Biochemist: The target is a Halobacteriales protein annotated as polyketide cyclase / dehydrase and lipid transport.

Target sequence: MRTVEVSRFVAAPPAAVGNAVTAESLVAFEGTFSVRDVEEREGEWLVAASARGLDASFRVTETDAGWRVEQAGGAGPFETLTTEVSWRAENEGARVTATSTVSLGLPIAAVTDRIAAWKRRGELERFLDALADAV

Starting nanobody, numbered sequentially: QVQLQESGGGLVQAGGSLRLSCAASGRTFINVIMGWFRQAPGTEREFVAAIFWNDGDTYYADSVKGRFTISIDKAKNTVYLQMNSLKPEDTAVYYCAAFARSYGGKSSAYWGQGTQVTVSS

Predicted structure:
Amino acid sequence: MRTVEVSRFVAAPPAAVGNAVTAESLVAFEGTFSVRDVEEREGEWLVAASARGLDASFRVTETDAGWRVEQAGGAGPFETLTTEVSWRAENEGARVTATSTVSLGLPIAAVTDRIAAWKRRGELERFLDALADAV
Amino acid sequence: QVQLQESGGGLVQAGGSLRLSCAASGRTFINVIMGWFRQAPGTEREFVAAIFWNDGDTYYADSVKGRFTISIDKAKNTVYLQMNSLKPEDTAVYYCAAFARSYGGKSSAYWGQGTQVTVSS
Repeated sequence: MRTVEVSRFVAAPPAAVGNAVTAESLVAFEGTFSVRDVEEREGEWLVAASARGLDASFRVTETDAGWRVEQAGGAGPFETLTTEVSWRAENEGARVTATSTVSLGLPIAAVTDRIAAWKRRGELERFLDALADAV
Repeated sequence: QVQLQESGGGLVQAGGSLRLSCAASGRTFINVIMGWFRQAPGTEREFVAAIFWNDGDTYYADSVKGRFTISIDKAKNTVYLQMNSLKPEDTAVYYCAAFARSYGGKSSAYWGQGTQVTVSS
């Protein structure tokens, strides 16, 4: 299991970042999955998504500093995937940080989980790029 | 359940190129990483390159990045390793590997028998 953290300065106020980060955008902006449905239930959002014949579900909850996303089921490539997204004021904009904990659950975990972390870093960088473009 | 067969190894001069192939037979892969490992005498097997079967994302060991390219042909169930700018330190037995989450949730690794690559100075 590996943890990946990326961050980026976004030239928009924290409030604009907060408006752009939604249960849908948290999944869609990564560029791996297309969101099919978002359902709100009792303080959480369930996001159904698909990519190239894979179905995945994500549980999204608000945190004090932003949002948490967990892979909730389906045939996604990761065995374990938990992401936290947060932001704070920085200069004339915001610093957005995304942190994921991942595992593929495959043999030779020292190697395969490094590969998972590399893939996850790319997904988080795409998320931050898409967020920066949306604000 | 899955059989992997490497080919394309051989003797090549430093600076040369080789292309390794690994044909997979058996079940169709889902949620699979395929990759290449290598082992020189007296060393442990080391990672070289990997590709995610479903979306084609690739990952390389630092020692081969920029020189080696992994690719797939899904129609032929085959993974390739294009090796350019070969160095004597690339000399090893190269193994194809497939990593899958199997039926019933168990993870499995499948290995080929290996193909020798020898780079002469």

Structural biologist: Every structure here, and every gain, loss or tie in binding, is a computational estimate rather than a measurement.

Biochemist: Might A100V+S107G+S108Y be expected to bind more poorly?

Structural biologist: No, predicted binding is similar, so the starting design remains our template. In CDR3, S107 hydrogen-bonds to the target's G105 backbone and rests against its L106, whereas glycine only grazes that loop. Binder V100 and Y108 hardly reach the target. That hydrogen bond seems dispensable in this combination.

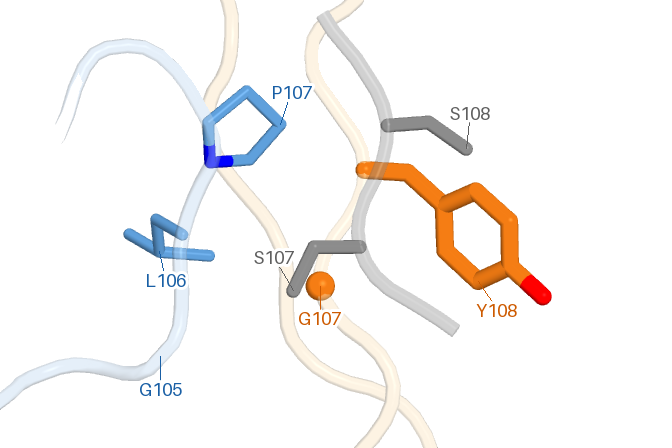
S107G and S108Y beside target G105, L106 and P107, with old side chains gray, new ones orange and target residues blue. These views use one predicted model apiece and draw its polar contacts as dashes; a bond that most other predictions lack is treated as absent in the text.

Biochemist: Does D55G+Y59I tend to improve or spoil binding?

Structural biologist: It is predicted to spoil it. In CDR2, D55 forms a salt bridge with target K119 and a backbone hydrogen bond to target R52. Glycine loses both, and neighbouring N54 also loses its bond to that arginine. Binder Y59 lies against target I115 and W118, while isoleucine meets W118 and K119. Either mutation could be responsible.

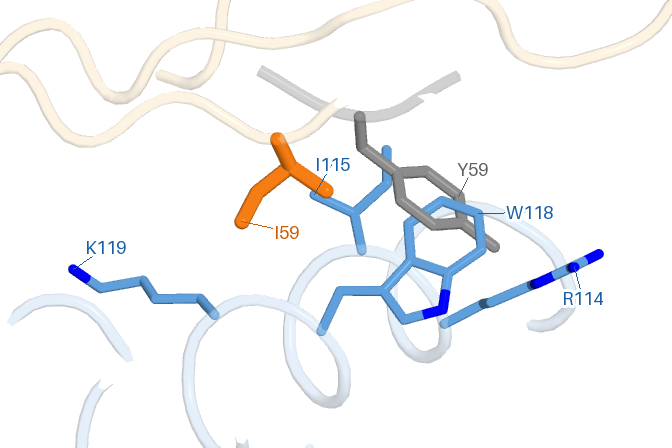
Y59I with target R114, I115, W118 and K119.

Biochemist: Is D55V+S108I predicted to bind more strongly?

Structural biologist: No, more weakly. Binder position 108 has no stable contact before or after, which points toward position 55. Valine only brushes target T32 and K119, and the salt bridge and both backbone bonds to target R52 disappear with little to replace them.

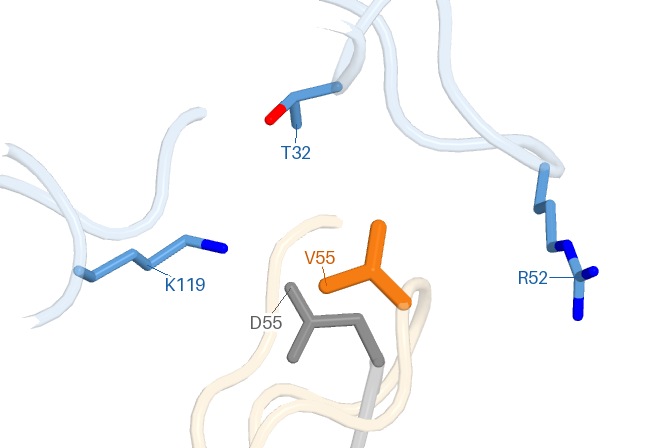
D55V near target T32, R52 and K119.

Biochemist: Would F52R+Y59R help or hurt the interaction?

Structural biologist: Hurt, severely, and the prediction yields no reliable binding arrangement. The binder's F52 and Y59 cover I115, W118 and K119 on a target helix. Arginines would replace aromatic packing with positive charge near that lysine, probably a poor match.

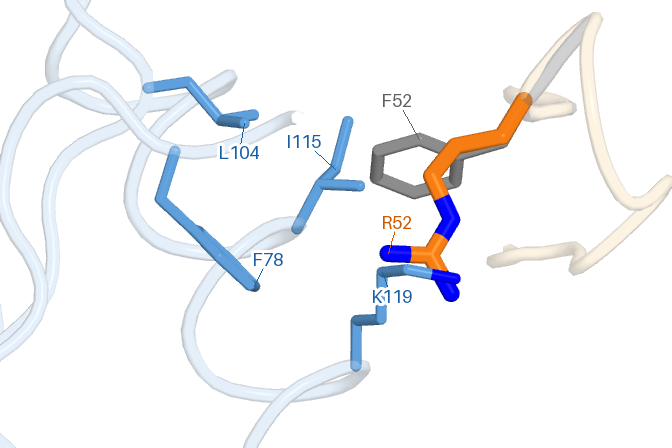
F52R overlaid on the template's pose, with target F78, L104, I115 and K119.

Biochemist: How does D55N+S107G compare with the template?

Structural biologist: It is expected to do far worse, and its placement is uncertain. Asparagine lacks the charge that pairs with target K119, and glycine lacks the side chain that meets target G105 and L106. Loosening two anchors together may matter, but the contacts don't explain so large a drop.

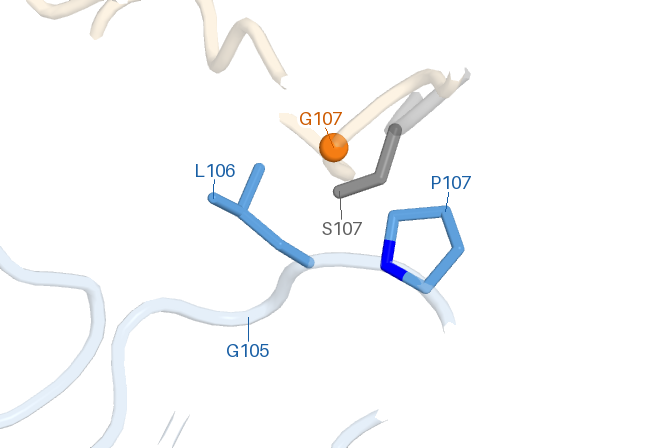
S107G next to target G105, L106 and P107.

Biochemist: Might T28G+V32I bind more poorly?

Structural biologist: No, better binding is predicted, and this becomes the template. Neither original CDR1 residue holds a lasting contact, and G28 doesn't either. Binder I32, one carbon longer than valine, reaches target P77 and L106. That hydrophobic contact is the likelier cause, though it isn't tested alone. Binder N54 also trades its bond to target R52 for packing against target L54.

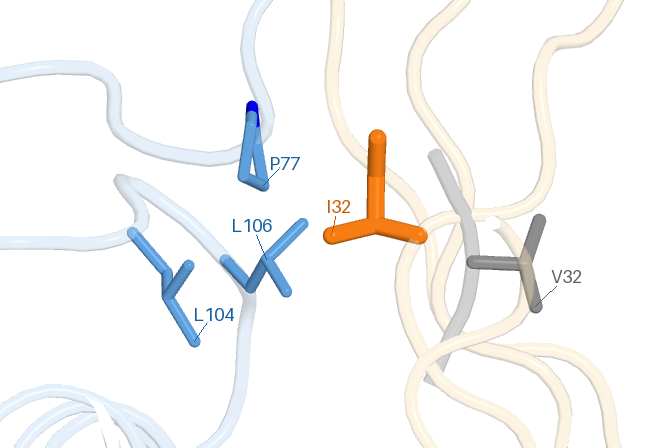
V32I with target P77, L104 and L106.

Biochemist: Tell me whether F52W+S108F+A109W improves or spoils binding.

Structural biologist: It spoils predicted binding badly. Binder F52 touches target L104, I115 and K119, while tryptophan meets F78 and K119. Binder position 109 moves from target P107 to L106 and T112, and binder F108 finds no steady partner. The nanobody shifts, gaining some contacts but pulling its I32 and I33 off target L106. The tryptophans may be too bulky for the original fit.

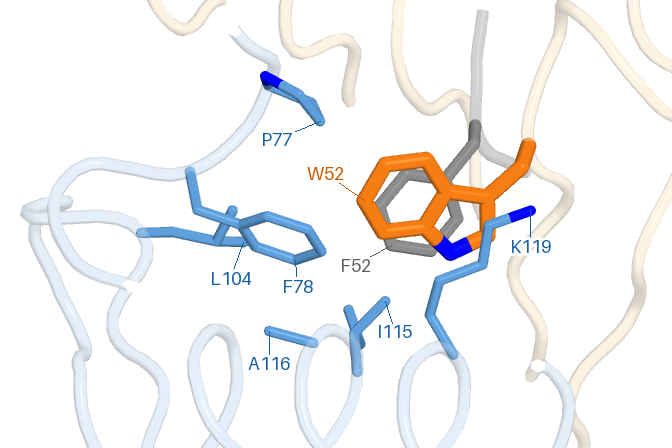
F52W among target F78, L104, I115 and K119.

Biochemist: Is D55E+R101S+A109V predicted to bind more strongly?

Structural biologist: No, it appears weaker. Binder E55 keeps the negative charge and touches target P77 and K119, yet forms no salt bridge. The template's R101 hydrogen-bonds to the target's L104 backbone, which the short serine doesn't reach. Binder V109 sits against target P107 as alanine does, so the lost polar contacts are the likelier cause.

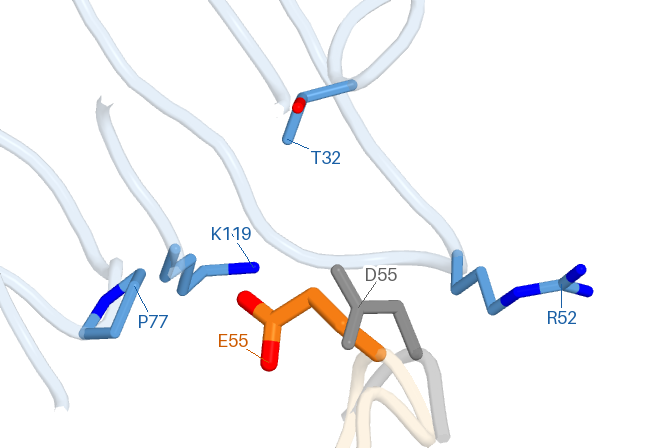
D55E near target T32, R52, P77 and K119.

Biochemist: Would D55Y+R101K+S107G help or hurt?

Structural biologist: Help, by prediction, and all three mutations join the template. Binder Y55 gives up the salt bridge to lay its ring against target T32, L54 and P77. Binder K101 keeps the bond to the target's L104 backbone, adding a salt bridge with its E79 and packing against its L106. Binder G107 again only skims the target. The new contacts plausibly offset those lost, but no single mutation can take the credit.

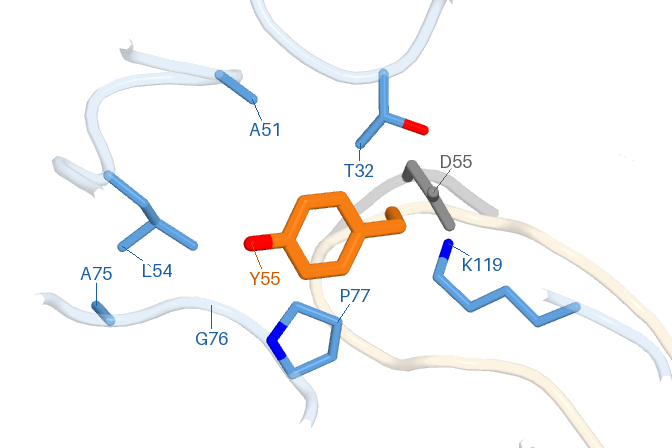
D55Y among target T32, L54, P77 and K119.

Biochemist: Evaluate Y59F+K101V against that template.

Structural biologist: It is predicted to fall far short, with no dependable model of the complex. Valine cannot reproduce the lysine's bonds to target E79 and L104. Phenylalanine keeps the ring that covers target I115 and W118, so it looks the milder change, though its missing hydroxyl could matter too.

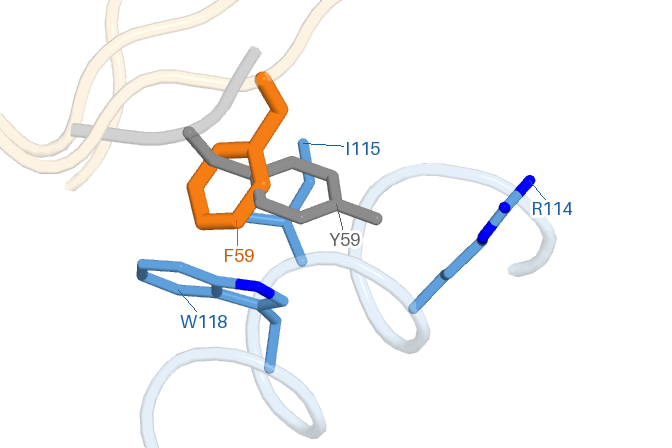
Y59F beside target R114, I115 and W118.

Biochemist: Might I33L+D57T+F99N be expected to bind more poorly?

Structural biologist: Yes, much poorer binding is expected, and the new contacts can't be read reliably. In the template, I33 touches target I115, D57 pairs with target K119, and F99 nestles among target L106, I108 and T112. A small polar asparagine probably suits that largely hydrophobic patch poorly, but the lost charge and reshaped position 33 may contribute.

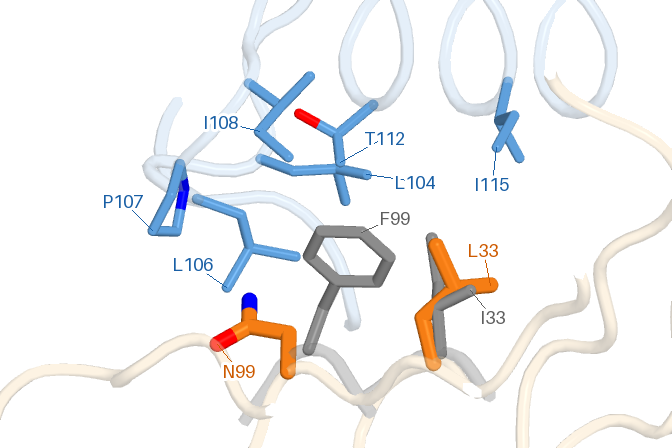
F99N and I33L overlaid on the template's pose, with target L106, I108, T112 and I115.

Biochemist: Does D57E+Y59I+F99Y tend to improve or spoil binding?

Structural biologist: It is computed to spoil it greatly, leaving no convincing docked arrangement. The acid facing target K119 grows longer, the ring over target I115 and W118 goes, and a hydroxyl is added near target L106 and I108. Two mutations look conservative, but their effects can't be separated from losing the binder's Y59.

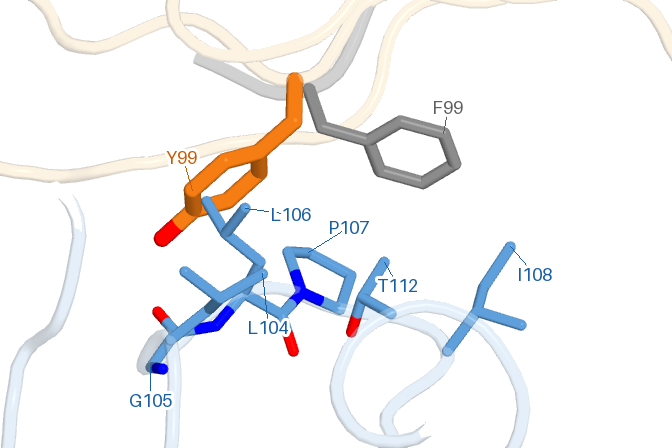
F99Y superimposed on the template's pose, with target L106, P107, I108 and T112.

Biochemist: Is T58G+F99E+S108G predicted to bind more strongly?

Structural biologist: No, far more weakly, and where it would sit is unclear. Binder T58 and S108 have little contact to lose, so suspicion falls on F99E, which would put a charge against target L106 and I108. Two glycines might also loosen the binder's loops.

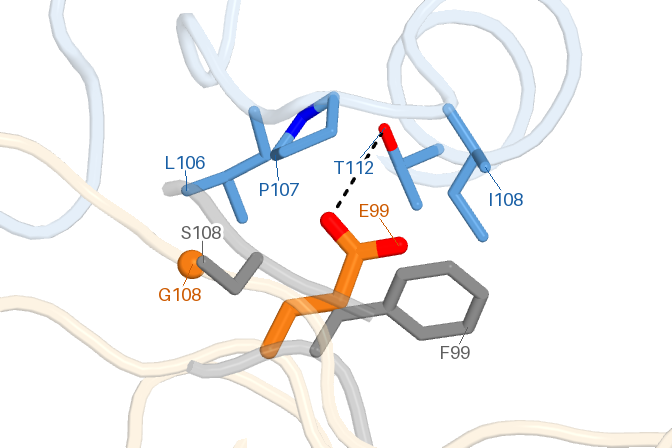
F99E and S108G with target L106, P107, I108 and T112.

Biochemist: Would F52K+Y59N help or hurt?

Structural biologist: Hurt, and greatly, according to a prediction that settles on no clear complex. This template's F52 contacts target P77, L104, I115 and K119, while its Y59 covers target I115 and W118. As with the arginine pair, polar replacements probably strip away packing that this surface needs.

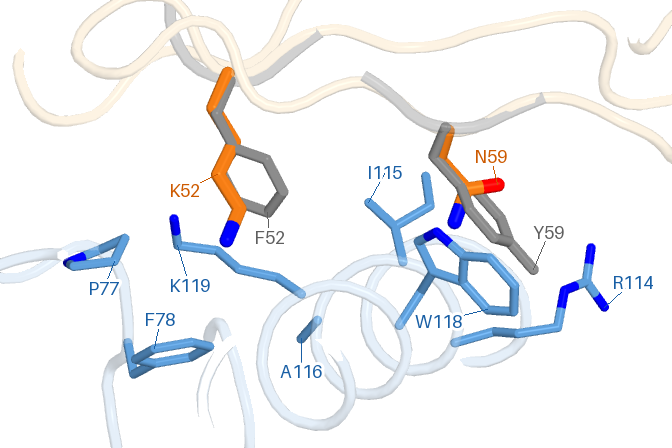
F52K and Y59N overlaid on the template's pose, with target P77, I115, W118 and K119.

Biochemist: How does Y55V+D57T+K101R compare with the template?

Structural biologist: It is predicted to underperform by a wide margin. Binder V55 still touches target T32 but misses L54 and P77. Threonine contacts target K119 without a salt bridge, and arginine keeps the bond to target L104 but not the pairing with E79. Losing ring packing and both salt bridges together probably explains the drop.

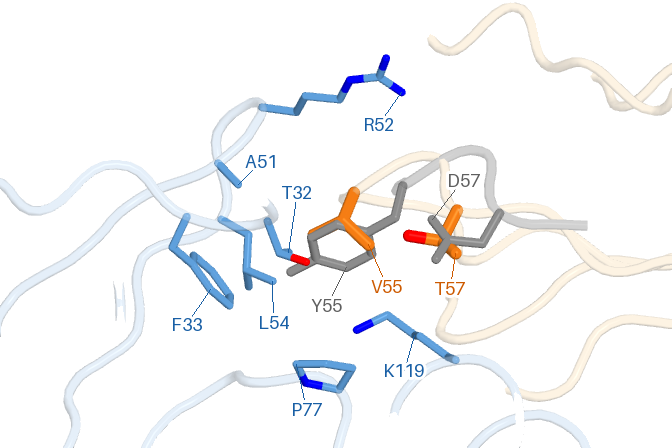
Y55V and D57T near target T32, L54, P77 and K119.

Biochemist: Might Y55D+K101R+S108Y bind more poorly?

Structural biologist: No, modelled binding is similar, and the template stays. Binder R101 lacks the bridge to target E79 but hydrogen-bonds to the target backbone at P77 and L104. Binder D55 exchanges ring packing for its old bridge to target K119, although it sits near the like-charged target E123. Position 55 seems to have two workable ways to engage.

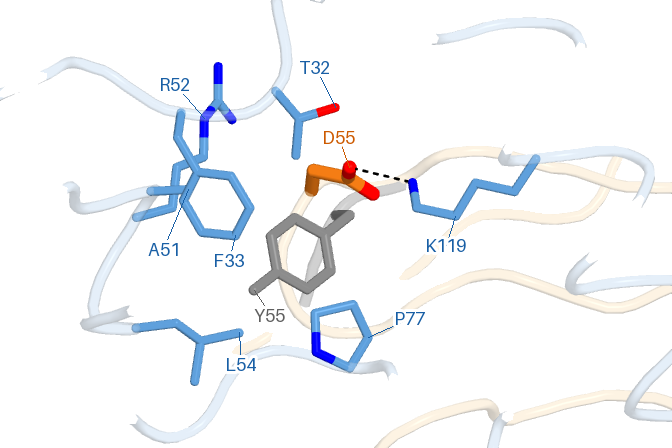
Y55D with target T32, L54, P77 and K119.

Biochemist: Does T58A+S108Y tend to improve or spoil binding?

Structural biologist: It is predicted to improve it, and both mutations are kept. Binder T58 has no stable contact and alanine just brushes target W118, while binder Y108 grazes target P107 as serine does. These contacts explain little. The benefit may be indirect, since binder D57 gains packing against target W118 and binder Y59 gains a hydrogen bond to target R114.

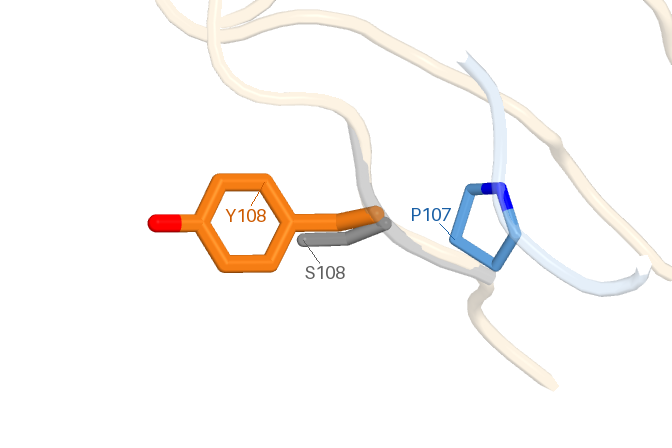
S108Y beside target P107.

Biochemist: Which design comes out best overall?

Structural biologist: That one, carrying T28G+V32I+D55Y+T58A+R101K+S107G+S108Y. It is predicted to bind far better than the starting nanobody, with a confidently modelled interface.

Its sequence is: QVQLQESGGGLVQAGGSLRLSCAASGRGFINIIMGWFRQAPGTEREFVAAIFWNYGDAYYADSVKGRFTISIDKAKNTVYLQMNSLKPEDTAVYYCAAFAKSYGGKGYAYWGQGTQVTVSS

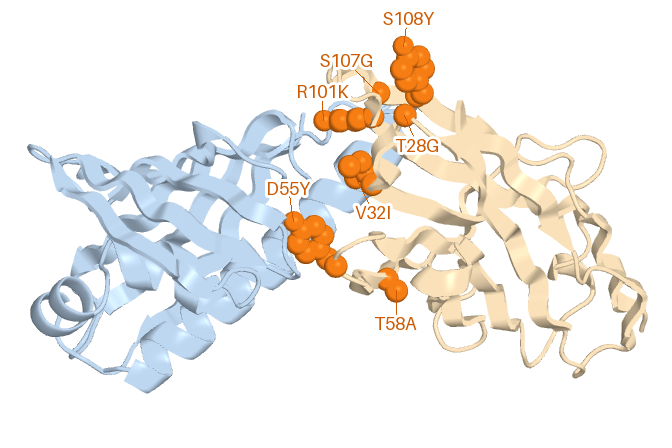
The whole final complex, with the target pale blue, the binder pale orange and side chains that differ from the start as orange spheres.

Biochemist: What does this target want from a binder?

Structural biologist: The predictions favor hydrophobic cover for the target's L104 to I108 loop and the helix after it. Binder F52, Y59 and F99 supply aromatic rings there, supported by I32 against target L106 and a small A109 against target P107. The framework takes part too, with F37 and F47 on target V111 and W111 on target I108.

Around that core, they favor an aspartate at binder position 57 for target K119, and a long basic side chain at 101 to reach the target backbone, with lysine also pairing with target E79. Binder position 55 works as tyrosine for packing or aspartate for a salt bridge. Binder positions 28, 107 and 108 appear more permissive.

They argue against polar or charged replacements for the three aromatics, tryptophans at binder positions 52 and 109 together, short side chains at 101, and glycine, valine, asparagine or glutamate at 55. Because every design combines mutations, these preferences for individual positions remain inferences.